Antibody Fv design against beta-L-arabinobiosidase

The target was beta-L-arabinobiosidase (hypBA2) from Bifidobacterium longum subsp. longum.

Target sequence: TNVDSASKSTTNVAKDADVTGTTYAEKDTNYPAKNAVDGKTVMESFWGTKGSENKTDTLNIKFKDGKQKIDDIRLYFYQSSSSQTISGYAEPANYKLEYQKDDGTWAPIADQVRTPNYAGANYNRIQFTPVETTTIRVTFTPQAGMAVGVKEIEAYNT

Starting Fv, numbered sequentially along each chain: VH: QVQLVQSGAEVKKPGASVKVSCKAFGYTFTGYALHWVRQAPGQGLEWVGWINPNSGNTNYAQKFQGRVTMTRDTSISTAYMELSRLRSDDTAVYYCARIWHAYDAFDIWGQGTMVTVSS VL: DIQMTQSPSSVSASVGDRVTIACRASESISTYLNWYQQRPGKAPQLLIYAASRLQSGVPSRFSGSGSGTDFTLTINSLQPEDFATYYCQQSWTYPYTFGGGTKLEIK

Predicted complex (target, then binder):
Amino acid sequence: TNVDSASKSTTNVAKDADVTGTTYAEKDTNYPAKNAVDGKTVMESFWGTKGSENKTDTLNIKFKDGKQKIDDIRLYFYQSSSSQTISGYAEPANYKLEYQKDDGTWAPIADQVRTPNYAGANYNRIQFTPVETTTIRVTFTPQAGMAVGVKEIEAYNT
Amino acid sequence: QVQLVQSGAEVKKPGASVKVSCKAFGYTFTGYALHWVRQAPGQGLEWVGWINPNSGNTNYAQKFQGRVTMTRDTSISTAYMELSRLRSDDTAVYYCARIWHAYDAFDIWGQGTMVTVSS
Amino acid sequence: DIQMTQSPSSVSASVGDRVTIACRASESISTYLNWYQQRPGKAPQLLIYAASRLQSGVPSRFSGSGSGTDFTLTINSLQPEDFATYYCQQSWTYPYTFGGGTKLEIK
């Protein structure tokens, strides 16, 4: 955690991104998609999928400053505990990272190295061969009986 | 060398249970989910479910819900799949496989365990 | 559930031939499509992931293409060790599903 912060040399380009196109935000007004890009990793500030009827939900991140070169994404999940007032959330069973090409089509981010390999309960770092793009999206498959909460997604050029 | 080694073949009667083991070598066991896939004789591949060895969390295909239990023992890097109330159409080779999470591709497979259910 | 349809179910070919195997998904899976090779009596082995990327150690005569619902596996210049059954698998959503397989037989 601290090692990742110490190695960072650039700005989080996902902060305050346009999250229009996120598949669920309109159904859960308590935990809107903008919470995933507000620069906060606190418990009450997350995008939540509780109540979604979708098999998967996609968080869409259009960078505020247009096309960016990125090679490092950080994802922070919310996980409910038995003593929490906000229940029914756990890290996803999996997540899929894609970027938008210049022709508007989507491609998976290549050569991903994930730390941890599975979706970690809180912090996840994904390093990859750099891409130049205006927009990334992440598609989440929840664990059975649970919803996904994303406290923050960050993107860097390191 | 990265590998998954499974327990030996089993012959069971209808109504019994079977427990297949899968031991991991050469990688951090708790760092990857393990999936189970079966193949009936002369047939294709069918996904059964997965376990996260770190948390113990599982996800089962609906077809097996209520009959399958996946567990693990992290002290010996071993996952288990138990299938109960066996019937003749459960006869298959059962594989464990490690998933490469970035692409959800099965990059390492066990050698398979033949389970035969016959009266 | 996403159904995966493979064609042909079998193909007979000679060493040196080019072989193409098709896989169709019942709904879009983007590029989350993997290919496996299964030699007789052996476990499947990962051949191609993300529709077109070769797994480490796989010969360059293998290639994959496609996105959305339609995918192909191509073997250029077939070798005797390529005699096997080939399966596609979608990794977009659970349950992960496989095609019915294509058995490649050497003439």

All structures and effects on binding were computational predictions, not measurements.

1. The first candidate carried VH p.Ser55Arg in CDR-H2, and predicted binding was essentially unchanged. The serine had made no lasting contact, whereas the longer, positively charged arginine formed a salt bridge with target Glu91. Exposed charge pairs often gain little over their interactions with water, which may have applied here. The starting design remained the parent sequence.

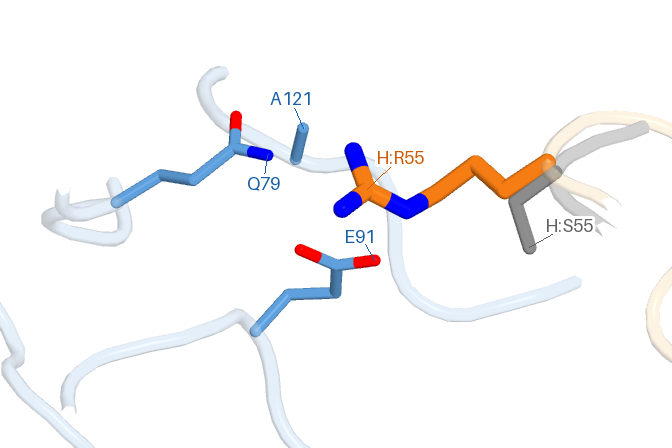
VH p.Ser55Arg, with the old side chain in gray, the new one in orange, and target Gln79, Glu91 and Ala121 in blue. These views use one predicted model apiece and draw its polar contacts as dashes; the text counts only contacts that most of the models share.

2. The swap VH p.His101Pro in CDR-H3 had a neutral predicted effect. Histidine had rested against target Asn117 and Tyr118 and made a backbone hydrogen bond to target Arg114. Proline kept only the Asn117 contact. New packing against target Pro108 by VH Tyr103 and VL Ala50 may have compensated. The swap was not kept.

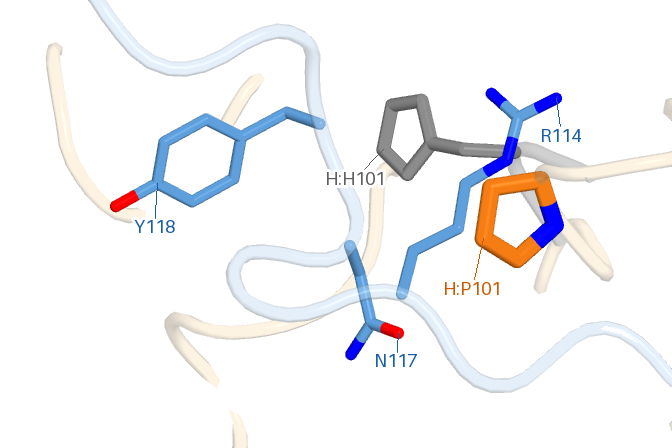
VH p.His101Pro with target Arg114, Asn117 and Tyr118.

3. In CDR-H1, VH p.Ala33Trp was predicted to stabilize the complex. Alanine had no stable contact, while the broad indole ring reached target Ala93 and Tyr118, probably burying surface that a methyl group could not cover. The neighboring VH Thr30 and Gly31 gained backbone hydrogen bonds to target Tyr118 and Asn117, respectively, although VH Trp50 lost its hold on target Ala93. This candidate became the parent sequence.

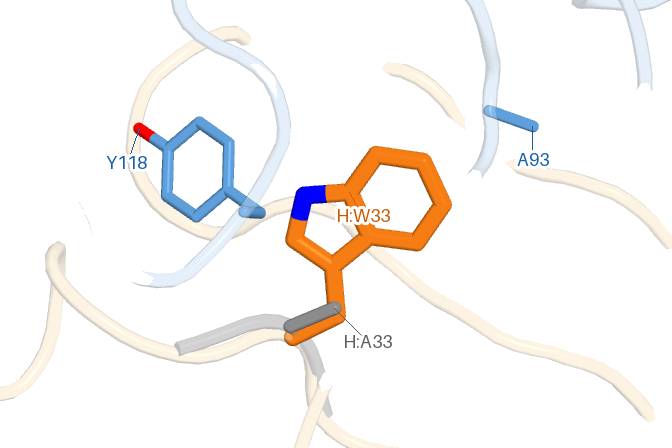
VH p.Ala33Trp with target Ala93 and Tyr118.

4. With VH p.Ala102Tyr in CDR-H3, predicted binding was far weaker. Alanine had fitted against target Gln112 and Arg114. With tyrosine, the antibody could not be placed reliably, so no new contacts could be interpreted. The likely cause was a ring too large for a space suited to a methyl group. Alanine stayed.

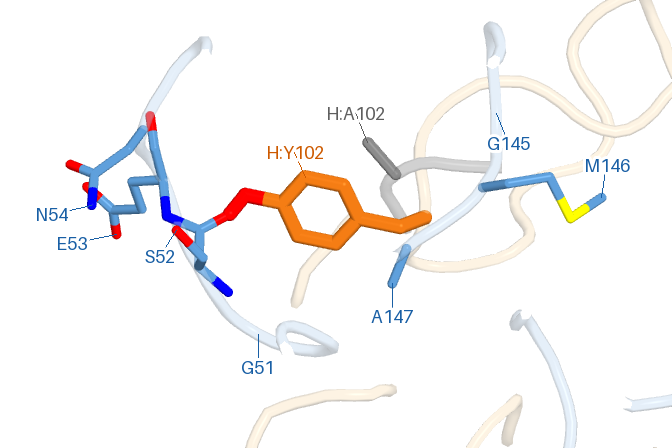
VH p.Ala102Tyr, with the old binder overlaid on the new pose, beside target Gly51 to Asn54 and Gly145 to Ala147.

5. The predicted effect of VL p.Thr31Ser in CDR-L1 was positive. Both residues lay against target Pro108, so their own contacts did not explain the gain. However, VL Tyr32 now also met that proline, and the VL Tyr94 backbone bonded to target Lys55. Removing threonine's methyl group may have let VL settle more closely. This candidate became the parent sequence.

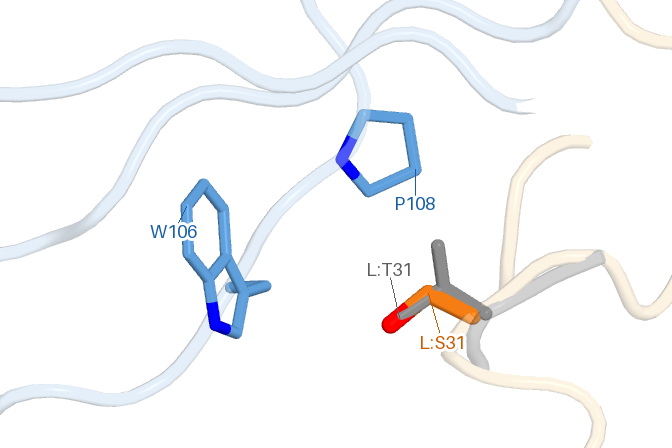
VL p.Thr31Ser with target Trp106 and Pro108.

6. Combining VH p.Gly31Ser, VH p.Asn52His and VL p.Arg53Trp left predicted binding about the same. In CDR-H2, histidine turned a glancing contact with target Tyr118 into packing. In CDR-L2, tryptophan covered target Pro108 and Ala110, where arginine had only grazed Ala110. Possibly offsetting these gains, VH position 31 lost its backbone hydrogen bond to target Asn117, and VL Ala50 left target Pro108. The parent sequence stood.

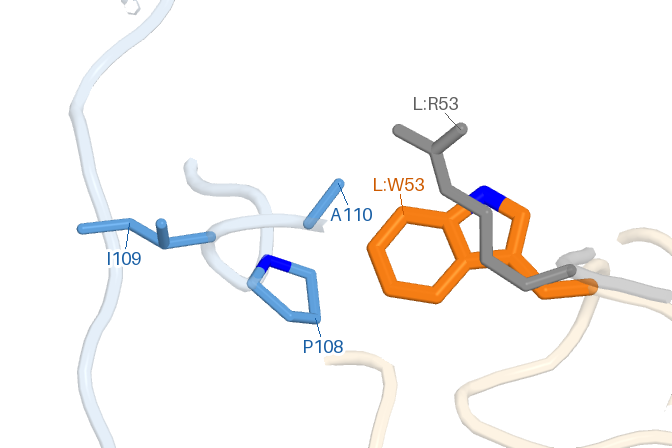
VL p.Arg53Trp with target Pro108, Ile109 and Ala110.

7. The pair VH p.Gly31Ser and VL p.Arg53Trp was predicted to be neutral. Here serine preserved glycine's backbone bond to target Asn117, and tryptophan again lay over target Pro108 and Ala110. That added nonpolar contact may have been balanced by lost hydrogen bonds from VL Tyr32 to target Leu97 and from VL Tyr94 to target Lys55. The pair was not adopted.

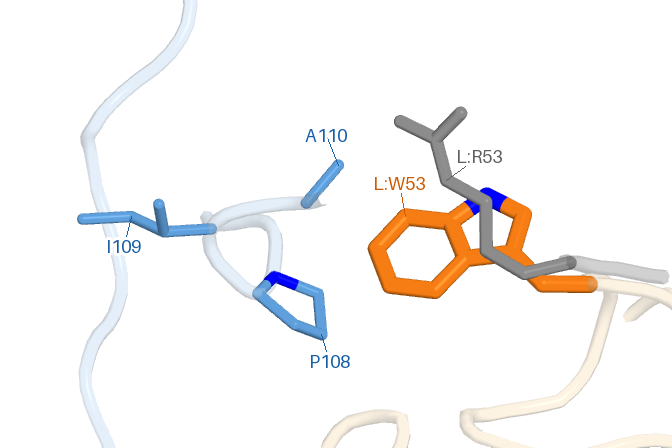
VL p.Arg53Trp in this candidate, beside target Pro108, Ile109 and Ala110.

8. Together, VH p.Asn52His and VH p.Ser55Arg made no appreciable difference to predicted binding. Histidine engaged target Tyr118 more fully than asparagine had, and arginine paired with target Glu91, which serine had not reached. Elsewhere, VH His101 and VL Tyr96 lost their hydrogen bonds to target Arg114 and Asn94, respectively, suggesting an even trade. The parent sequence was retained.

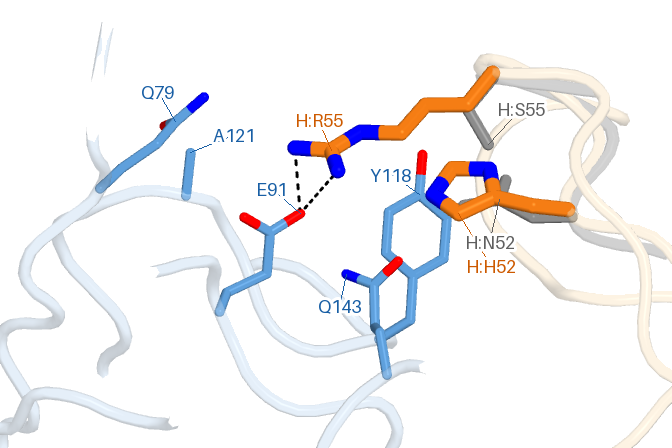
VH p.Ser55Arg and VH p.Asn52His with target Gln79, Glu91, Tyr118, Ala121 and Gln143.

9. The swaps VH p.Gly31Ser, VH p.Trp33Phe and VH p.Ile99Met were jointly predicted to destabilize the complex. Serine maintained the backbone bond to target Asn117. The smaller phenylalanine ring held target Tyr118 but gave up Ala93. In CDR-H3, methionine brushed target Asn117, where isoleucine had made no persistent contact. Either the reduced ring contact or altered support for CDR-H3 could have been responsible, but this candidate could not separate them. It was discarded.

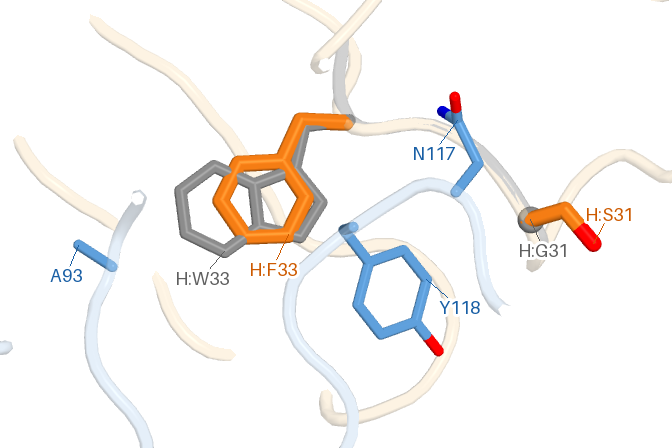
VH p.Trp33Phe and VH p.Gly31Ser with target Ala93, Asn117 and Tyr118.

10. With VH p.Gly31Ser, VH p.Trp33Phe, VH p.Asn52His and VL p.Arg53Trp, predicted binding was slightly stronger. VH Phe33 and His52 both leaned on target Tyr118, while VH Trp50 took over the contact with target Ala93. VL Trp53 spread across target Pro108, Ile109 and Ala110, although VH Ser31 lacked the backbone bond to target Asn117. Only Phe33 distinguished this candidate from candidate 6, suggesting that the smaller ring suited these particular neighbors. All four swaps entered the parent sequence.

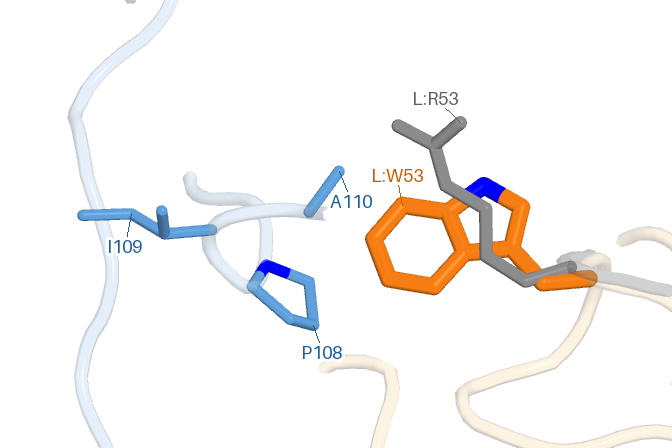
VL p.Arg53Trp alongside target Pro108, Ile109 and Ala110.

11. For VL p.Trp53Tyr, the predicted effect was negligible. Tryptophan had spanned target Pro108 to Ala110, whereas tyrosine reached only Ala110. VL Ala50 returned to target Pro108 and VH Asp104 gained a hydrogen bond to target Asn94, perhaps making up for the smaller ring. Tryptophan was kept.

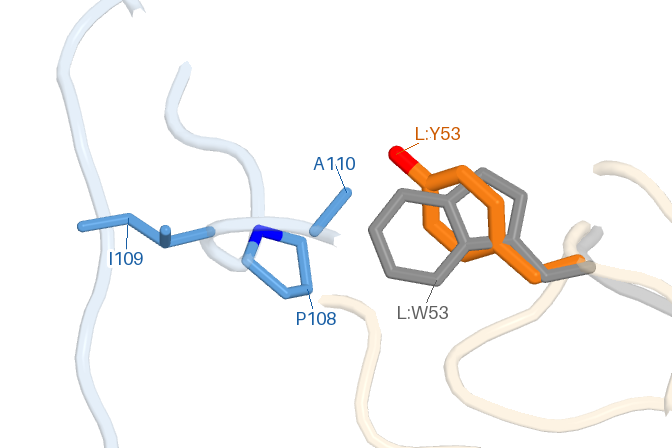
VL p.Trp53Tyr with target Pro108, Ile109 and Ala110.

12. The reversion VH p.His52Asn was predicted neither to stabilize nor to destabilize the complex. In this setting asparagine sat against target Tyr118 as histidine had, and VH Asn54 gained a hydrogen bond to the same tyrosine. The imidazole ring therefore seemed dispensable, though the parent sequence kept it.

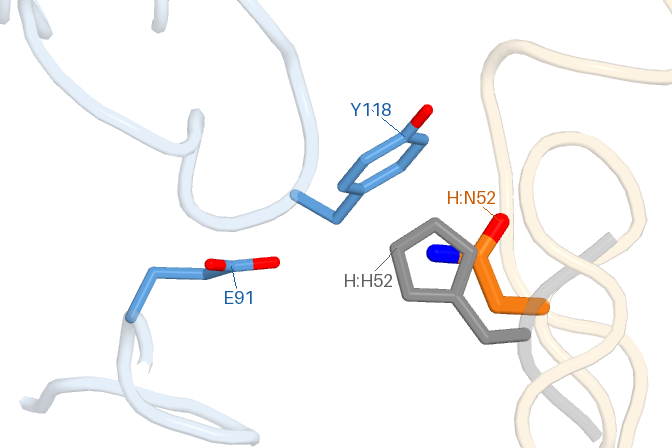
VH p.His52Asn with target Glu91 and Tyr118.

13. Applied to the updated parent sequence, VH p.Ser55Arg left predicted binding much as it was. Unlike serine, arginine reached the target, forming a salt bridge with its Glu91 and a hydrogen bond with its Gln79. Meanwhile, VL Trp53 slipped off target Ile109 and VL Tyr94 lost its bond to target Lys55. Those losses, or the cost of stripping water from charged groups, may have cancelled the gain. Serine stayed.

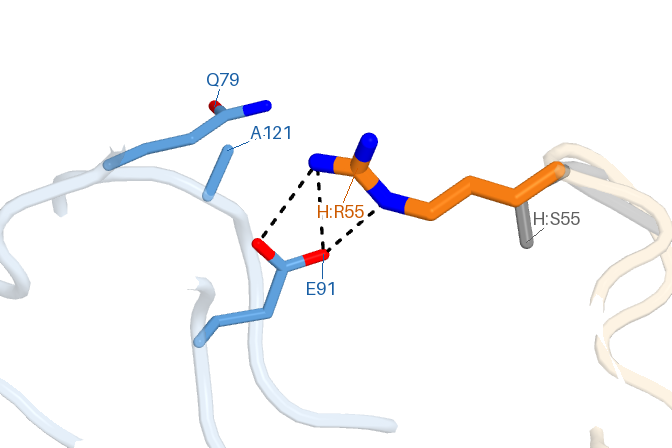
VH p.Ser55Arg with target Gln79, Glu91 and Ala121.

14. Pairing VH p.Thr30Val with VL p.Tyr94Lys had a negative predicted effect. Threonine's backbone had bonded to target Tyr118, which valine merely skimmed. In CDR-L3, lysine kept tyrosine's contact with target Thr141 and bonded to the backbone of target Pro142, but lost the hydrogen bonds to target Lys55 and Asn94. CDR-H3 also shed contacts with target Gln112 and Arg114. These losses probably outweighed the new bonds, although neither swap was tested alone. Both were dropped.

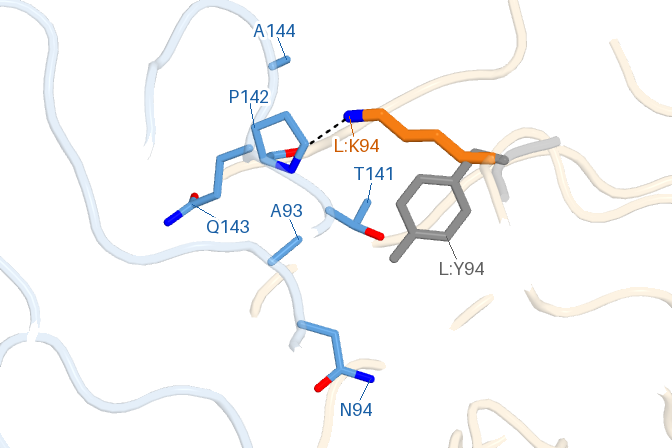
VL p.Tyr94Lys with target Ala93, Asn94 and Thr141 to Ala144.

Candidate 10 was the best overall, with far stronger predicted binding than the starting design. Relative to the start, it carried VH p.Gly31Ser, p.Ala33Phe and p.Asn52His, together with VL p.Thr31Ser and p.Arg53Trp.

Final sequence: VH: QVQLVQSGAEVKKPGASVKVSCKAFGYTFTSYFLHWVRQAPGQGLEWVGWIHPNSGNTNYAQKFQGRVTMTRDTSISTAYMELSRLRSDDTAVYYCARIWHAYDAFDIWGQGTMVTVSS VL: DIQMTQSPSSVSASVGDRVTIACRASESISSYLNWYQQRPGKAPQLLIYAASWLQSGVPSRFSGSGSGTDFTLTINSLQPEDFATYYCQQSWTYPYTFGGGTKLEIK

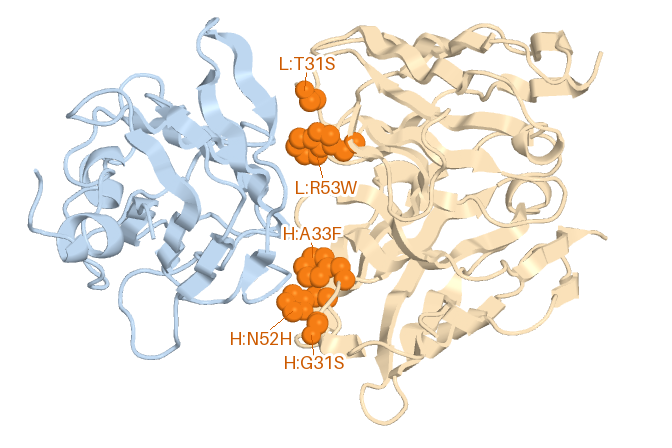
The whole final complex, with the target in pale blue, the binder in pale orange and side chains that differ from the start as orange spheres.

The predictions favored an aromatic ring at VH 33 against target Tyr118 and a small serine at VL 31 beside target Pro108. These complemented a retained core: VH Tyr103 bonded to the target backbone at Ile109, Asp111 and Gln112, the acidic VH Asp104 paired with target Lys96, and the rings of VL Tyr32 and Trp92 lay against that lysine. VL Tyr94 and Tyr96 supplied hydrogen bonds to target Asn94.

There was latitude for histidine or asparagine at VH 52 and for tryptophan or tyrosine at VL 53, while a salt bridge from VH 55 brought no predicted benefit. The predictions most clearly favored keeping VH 102 small. Less certainly, since the swaps came in groups, they argued against methionine at VH 99 and against pairing valine at VH 30 with lysine at VL 94.